Mutational analysis of a minibinder against very short patch repair endonuclease

The target is very short patch repair endonuclease, a bacterial enzyme that nicks DNA at T:G mismatches.

Target sequence: MVDVVDTATRSRMMSGIRGRNTKPEKLIRSLLHRRGFRFRLNVRELPGRPDIVLPRRRAVVFVHGCFWHGHNCALFKWPQTRSEFWREKIARNRLNDAKALAALAAQGWRVAVVWECALRGAQHNPQAVVERLAVWLEDESSAWFEARS

Starting binder, 63 residues: MSKRGKERAKEVFKAYFDSMSEEQKKEVYEVYQSYARQNGGKRVSFEEFEEEIEEIVDDILEQ

Folding the sequences together gives this model.
């Protein structure tokens, strides 16, 4: 049952699962709150259950882990074992993500995705990412935002 | 779903899909085809899936 992956990949996966105050979600929420944005968390009735919901701005924000969502970036590496299983699993996650984002947009929500790779590493600046996100939140005519490395 | 809502859904789906590599797009296509086969839905070539993604979004959202 436990998937066999290299040590570095497994360590990265376990770090993302632990759910402590070090999560990128908490950092983004804190920075948005300090800029005067108000939001709700874990609104279960919305497609894809967005991490952050800003009703006043008619916007939702997803904070995506790059492994689970198969992001085309340096943080993603295919596991060396059970490759067919992981390829199907990741592809299904991506399709489900795309469907959820489209459904939200169809309901009138503006959709933002902030990738883990935009928030981690020595050369990334979460403050700058949130500044760009805040500008987008204020521009109510734009339906799509993406932050990545 | 309103006309504007459908238009926004297609825009967002396409933007998310276009952020993938070609290999990743093919893998997502295979999952889509597997789902369509199980539910009797439309079968499309990968070229149709990739180039006509906006028309396919209506089909995907109705599932």
């Amino acid at each position: 049952m436990v998937d066999v992956v290299d040590t570095a990949t497994r360590s990265r996966m376990m770090s993302g699962i632990r759910g402590r105050n070090t999560k990128p979600e908490k950092l983004i929420r804190s920075l948005l709150h300090r800029r005067g944005f108000r939001f709700r968390l874990n609104v279960r009735e919305l497609p894809g259950r967005p991490d952050i919901v800003l009703p006043r701005r008619r916007a939702v924000v997803f904070v995506h882990g790059c492994f689970w969502h198969g992001h085309n970036c340096a943080l993603f590496k295919w596991p060396q074992t059970r490759s067919e299983f992981w390829r199907e699993k990741i592809a299904r996650n991506r399709l489900n993500d795309a469907k959820a984002l489209a459904a939200l947009a169809a309901q009138g929500w503006r959709v933002a995705v902030v990738w883990e790779c935009a928030l981690r590493g020595a050369q990334h600046n979460p403050q700058a990412v949130v500044e760009r996100l805040a500008v987008w939140l204020e521009d109510e005519s734009s339906a799509w935002f993406e932050a990545r490395s | 779903m309103s006309k504007r809502g459908k238009e926004r859904a297609k825009e967002v789906f396409k933007a998310y899909f276009d952020s993938m590599s070609e290999e990743q797009k093919k893998e997502v296509y295979e999952v889509y085809q597997s789902y369509a086969r199980q539910n009797g839905g439309k079968r499309v070539s990968f070229e149709e899936f990739e180039e006509e993604i906006e028309e396919i979004v209506d089909d995907i959202l109705e599932q």

The site centers on the target's helical stretch from Arg87 to Ala106, flanked by Trp115 and Trp144 in strands and Gly70 and Trp78 in loops. All complexes described here are modeled, and the binding outcomes are predicted from them rather than measured. Each round mutates the best binder so far, called the parent, and compares the variant with it.

1. The first round combines S19G and V28L. Binder Ser19, in helix 1, only grazes target Asn72, Glu146 and Arg148, while Val28, in helix 2, rests on target Leu95. The pair seems inconsequential for predicted binding, and the parent stays. Gly19 remains peripheral, and Leu28 adds contact with target Arg94. There appears to be room for a longer aliphatic side chain, without evident benefit.

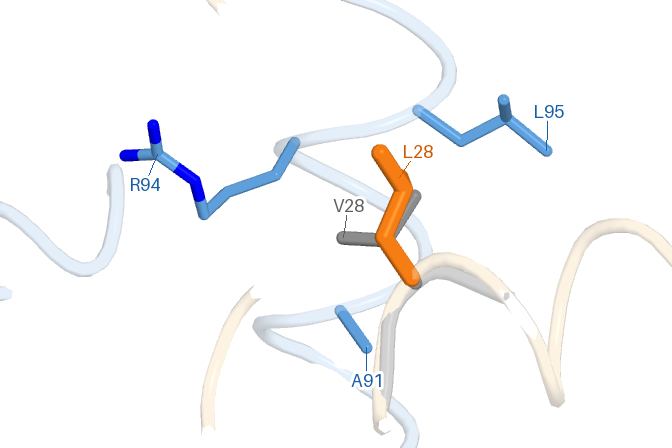
V28L beside target Ala91, Arg94 and Leu95, with the old side chain gray, the new one orange and target residues blue. These views use one predicted model apiece and draw its polar contacts as dashes; the text counts only contacts that most of the models share.

2. S19Y and I60D alter the same peripheral serine and binder Ile60, which lies against target Lys99 from helix 4. Predicted binding deteriorates sharply, and the variant is discarded. No reliable binding mode emerges, so new contacts cannot be assigned. Aspartate may forfeit nonpolar packing along the lysine side chain, or tyrosine may crowd the interface edge.

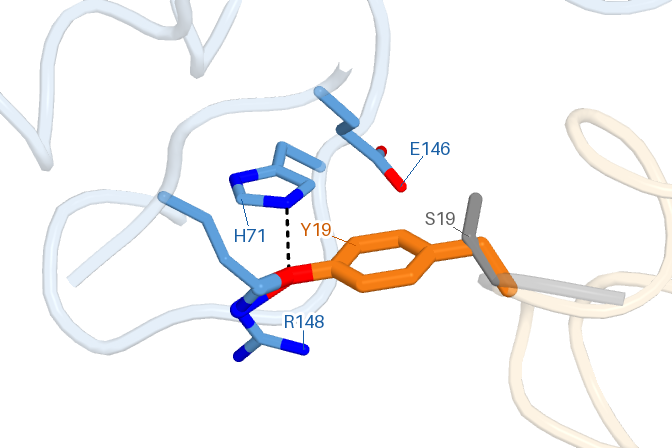
S19Y with target His71, Glu146 and Arg148.

3. V28L and I60L replace the binder residues touching target Leu95 and Lys99, respectively. The modeled interface is likely about as good as that of the parent, which is retained. Leu28 again reaches target Arg94 as well as Leu95, and Leu60 trades Lys99 for Leu95. Both mutations preserve aliphatic character, which probably explains the tolerance.

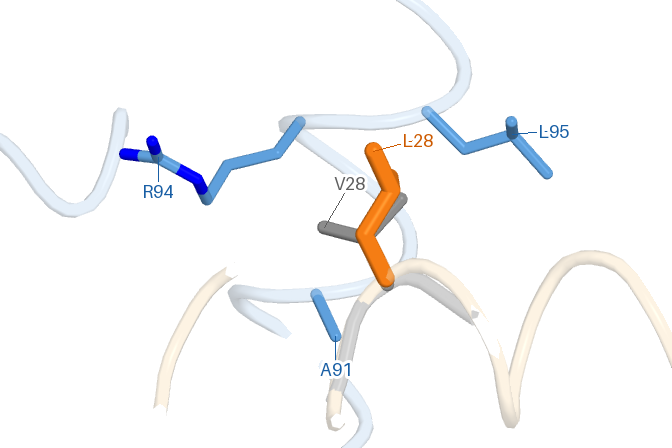
V28L with target Ala91, Arg94 and Leu95.

4. A9D and L61K affect binder Ala9, which sits in helix 1 against target Ala102 and Ala106, and Leu61, which covers target Ala102 and Ala103 from helix 4. Given both, the binder is predicted to bind far worse, and the parent stays. The binder adopts a different pose, with Asp9 merely brushing target Glu146 and Lys61 holding no stable contact. The alanine patch offers no partner for a charge, so either mutation could be responsible.

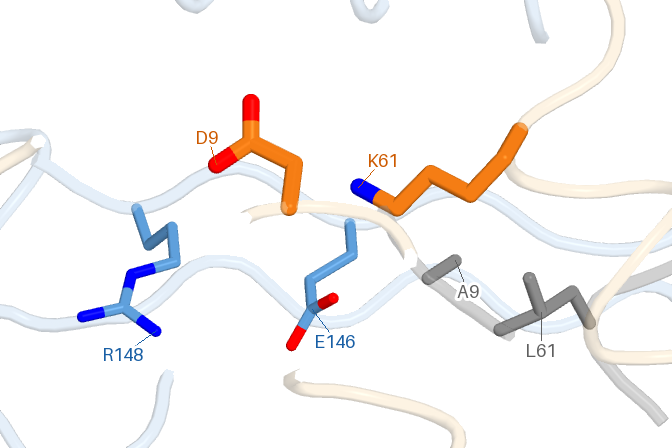
A9D and L61K with target Glu146 and Arg148, the old binder superimposed on the new pose.

5. S34K changes a serine in binder helix 2 that has no persistent target contact. The variant is predicted to bind no differently and is not kept. Lys34 forms a salt bridge with target Glu88 but also approaches target Arg92. Attraction and repulsion may cancel, and exposed salt bridges often contribute little.

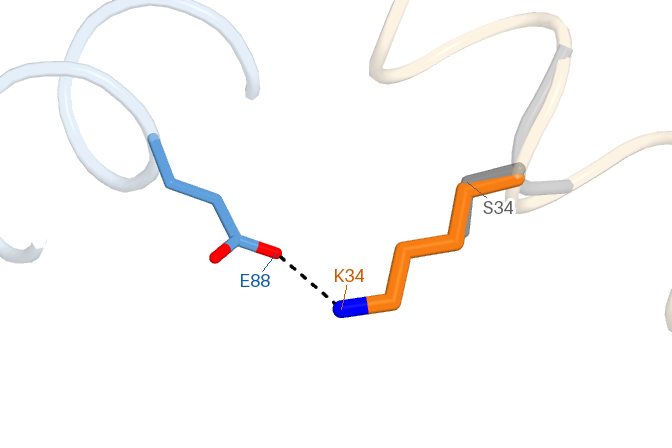
S34K with target Glu88.

6. M20E and V31W replace binder Met20, a loop residue against target Arg94, and Val31, which nestles among target Ala91, Arg92 and Leu95 from helix 2. With these mutations, the parent is expected to remain the better binder by a wide margin, and it is retained. The variant has no dependable modeled pose. Tryptophan may be too large for the valine's place, or glutamate may remove useful nonpolar surface despite the nearby arginine.

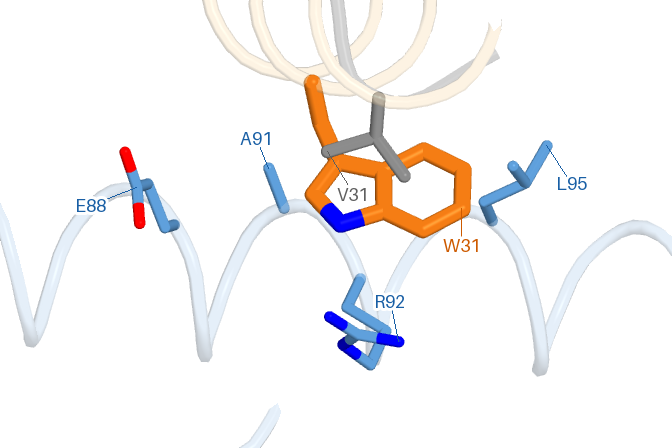
V31W with target Glu88, Ala91, Arg92 and Leu95.

7. Q33L replaces a glutamine in binder helix 2 that makes no lasting contact with the target. It appears to have no effect on predicted binding, and the parent stays. Leu33 likewise fails to engage the target, so its added hydrophobicity presumably has nothing to bury against.

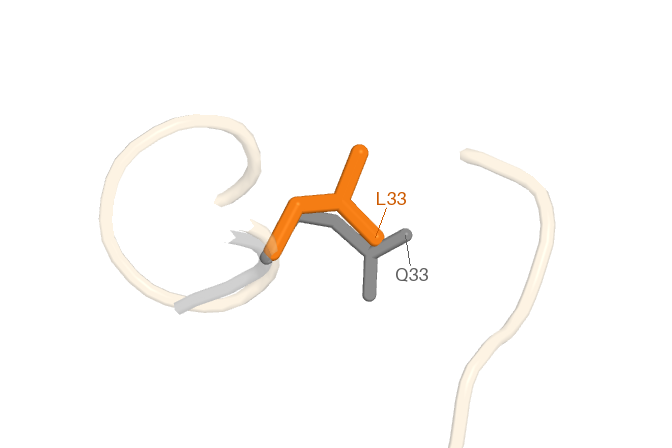
Q33L, with no target residue near enough to draw.

8. F13Y adds a hydroxyl to binder Phe13, which lies over target Ala98 and Ala102 from helix 1. Computed binding improves, and the variant becomes the parent. Tyr13 keeps only the Ala98 contact, but binder Val12 gains target Val111 and Ala143, and binder Tyr32 gains target Leu95. No hydrogen bond from the new hydroxyl to the target is seen, so the benefit may come from a subtle reseating of the binder.

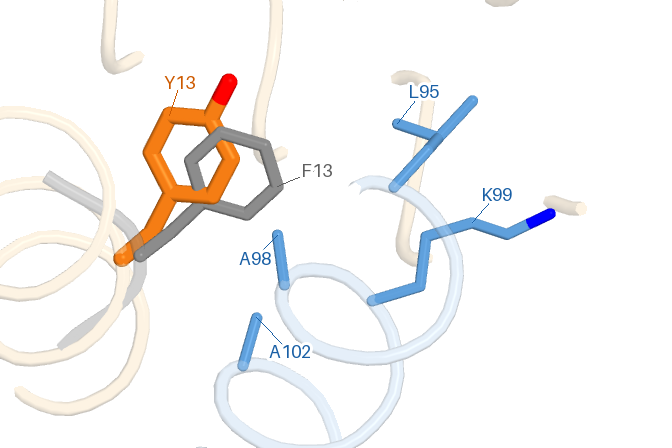
F13Y with target Leu95, Ala98, Lys99 and Ala102.

9. S21G and L61D alter binder Ser21, a loop residue skimming target Asn72, and Leu61, which now spans target Ala102, Ala103 and Ala106. The predicted interface is much poorer than the parent's, and both mutations are dropped. Gly21 still skims Asn72, whereas Asp61 disengages. Other contacts shift, and the hydrogen bond from binder Gln63 to target Lys99 disappears. Together with round 4, this suggests that position 61 tolerates neither charge, although neither is tested alone.

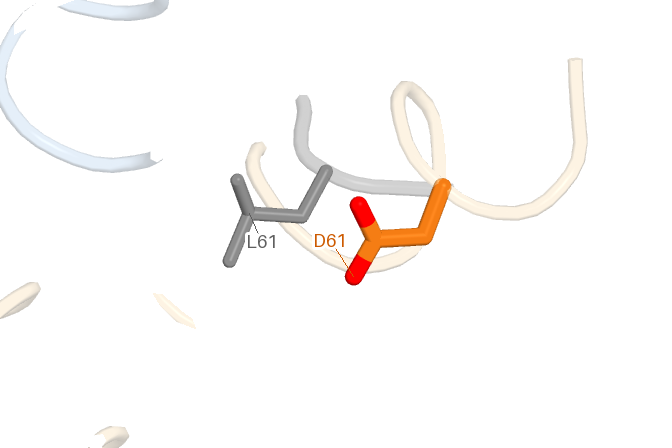
L61D, the old binder superimposed on the new pose, with no target residue near enough to draw.

10. Y13Q and E27D replace binder Tyr13, on target Ala98, and Glu27, which forms salt bridges from helix 2 to target Arg87 and Arg94. A binder carrying both is expected to bind much worse, so the parent stays. Gln13 touches Ala98 and Ala102, but binder Val12 loses target Val111 and Ala143. The shorter Asp27 reaches only Arg87. Loss of the aromatic ring, reduced acidic reach or both may account for the decline.

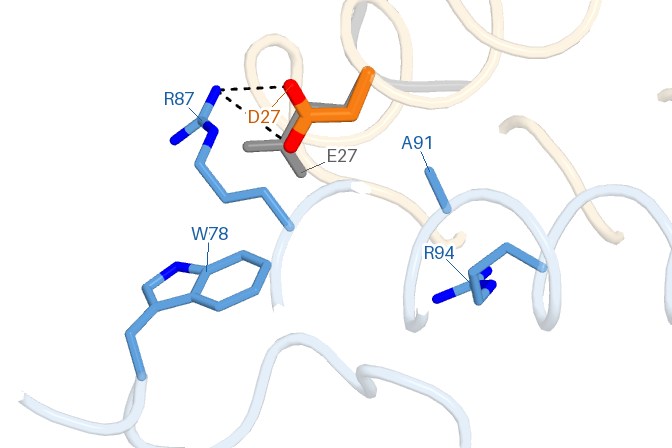
E27D with target Trp78, Arg87, Ala91 and Arg94.

11. M20W and I60L change binder Met20, now only lightly touching target Arg94, and Ile60, against target Lys99. This variant is predicted to bind better and becomes the parent. Trp20 lies against target Arg94 and Ala98, and Leu60 shifts to target Leu95. Binder Arg8 gains a hydrogen bond to the target Ala105 backbone, while a few other contacts lapse. A broad indole ring suits arginine and alanine side chains, and I60L brought no gain in round 3. Trp20 is thus the likelier contributor, though it is not isolated.

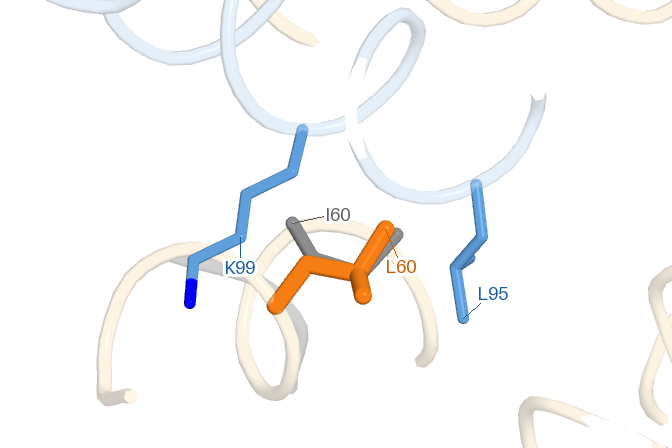
I60L with target Leu95 and Lys99.

12. R8Q and S19P replace two residues of binder helix 1: Arg8, which touches target Ala105 and hydrogen-bonds to its backbone, and Ser19, which grazes target Glu146. The variant is expected only to match the parent, which stays. Gln8 contacts target Ala105 and Ala143 and bonds to the target Trp109 backbone instead, while Pro19 has no stable contact. One backbone hydrogen bond apparently substitutes for another, and proline may be tolerated because it falls at the helix end.

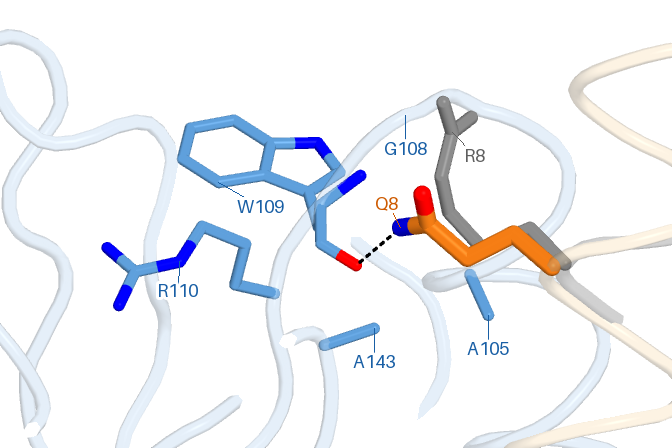
R8Q with target Ala105, Gly108, Trp109, Arg110 and Ala143.

13. G5V and Y16W also fall in binder helix 1. Gly5 lies at the fringe of target Ala105 and Ala106, while Tyr16 hydrogen-bonds to target Asp97 and contacts Asp97, Ala98, Leu101 and Trp144. The pair seems unfavorable to predicted binding and is discarded. Val5 meets Ala106. Trp16 reaches target His64, Val113 and Trp115 and bonds to the Arg94 backbone, but loses Trp144 and the Asp97 hydrogen bond. Binder Arg8 and Ala9 lose target Ala105 and Ala102, respectively. Added bulk at either position may displace the helix, outweighing the new contacts.

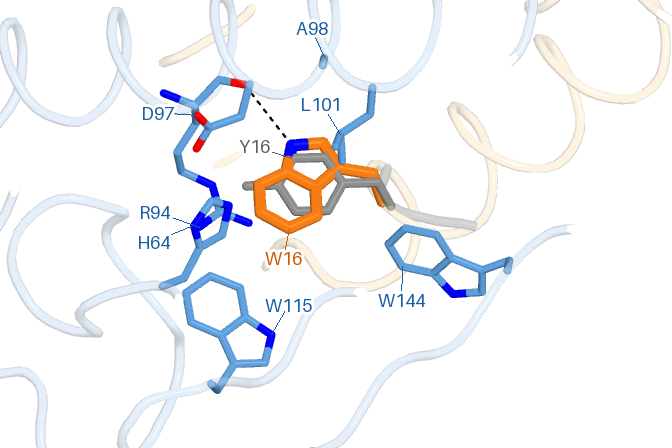
Y16W with target His64, Arg94, Asp97, Ala98, Leu101, Trp115 and Trp144.

14. A15V and Q24R alter binder Ala15, in helix 1 against target Trp144, and Gln24, which from helix 2 touches target Arg94 and hydrogen-bonds to the target Gly70 backbone. Computed binding holds steady, and the parent is retained. Both new residues preserve these contacts, though Arg24 brings like charge near Arg94. Binder Glu27 gains target Trp78, while binder Glu23 loses its salt bridge to target Arg87. The preserved contacts may explain why the shifts matter little.

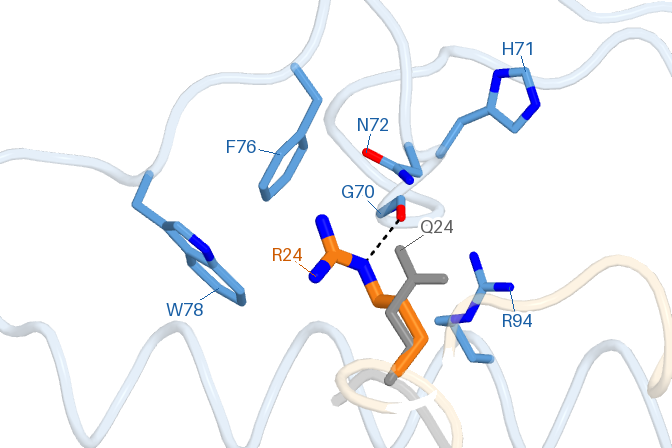
Q24R with target Gly70, His71, Asn72, Phe76, Trp78 and Arg94.

15. A15R alone replaces the binder alanine facing target Trp144. The modeled interface is likely on a par with the parent's, and the mutation is not kept. Arg15 still rests on Trp144, while binder Val12 loses target Ala143. With alanine, valine and arginine all accommodated, position 15 is probably open enough for a long side chain to reach solvent.

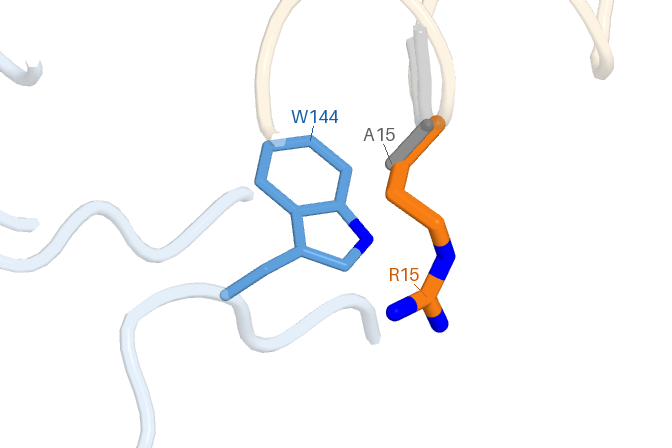
A15R with target Trp144.

16. M1V and L60F replace binder Met1, in the terminal loop against target Ala106, and Leu60, on target Leu95. With both, the binder is predicted to bind no differently, and the parent stays. Val1 scarcely reaches Ala106. Phe60 spreads across target Leu95, Ala98 and Lys99, but binder Leu61 exchanges target Ala102 and Ala103 for Ala106. The larger ring seems to redistribute packing rather than improve it.

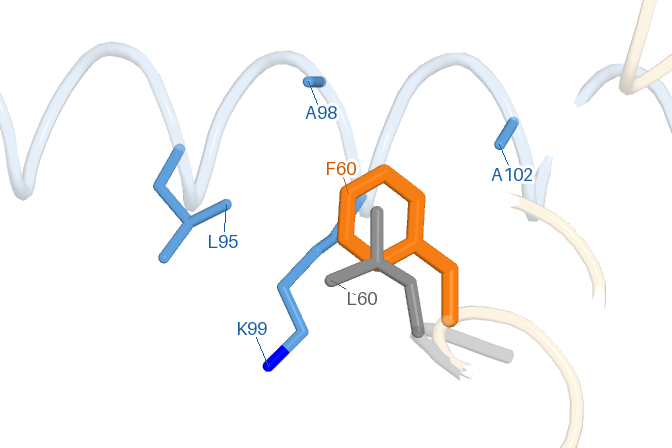
L60F with target Leu95, Ala98, Lys99 and Ala102.

The best design is the round 11 variant, carrying F13Y, M20W and I60L. Its interface is modeled with confidence, and it is predicted to bind far better than the starting binder.

Final binder: MSKRGKERAKEVYKAYFDSWSEEQKKEVYEVYQSYARQNGGKRVSFEEFEEEIEEIVDDLLEQ

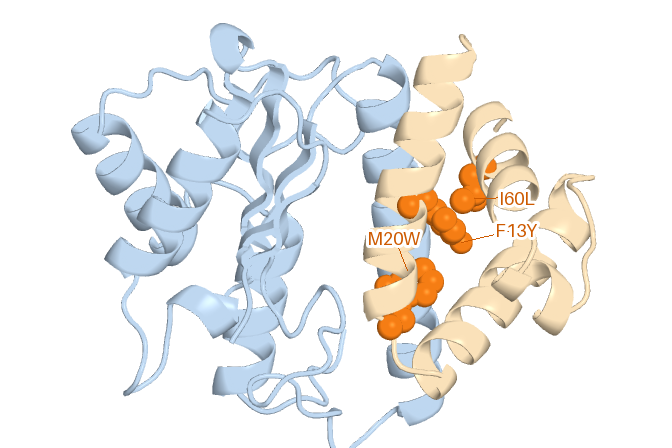
The final complex, with the target pale blue, the binder pale orange and side chains that differ from the start shown as orange spheres.

The predictions favor a binder that covers the target's nonpolar surface from Ala91 to Ala106 with well-fitted side chains. Aromatics at binder positions 13, 16 and 20 surround target Ala98: tyrosine outperforms phenylalanine at 13, Tyr16 supplies a hydrogen bond to target Asp97, and Trp20 covers target Arg94. Binder Ala9 and Leu61 occupy the alanine patch, and Val12 lies between target Leu101, Ala105 and Trp144. Binder Val28, Val31, Tyr32, Tyr35 and Leu60 gather around target Leu95, with position 60 accepting isoleucine, leucine or phenylalanine. At the polar edge, the best model pairs binder Glu23 and Glu27 with target Arg87, and binder Gln24 with the target Gly70 backbone.

The predictions disfavor variants that put charge at binder positions 9, 20, 60 or 61, enlarge 16 or 31 to tryptophan, or combine loss of the ring at 13 with a shorter acid at 27. These cautions all rest on paired mutations, so individual blame is uncertain. The substitutions tried at 15, 33 and 34 bring no predicted gain, and additional contacts alone do not reliably signal a better design.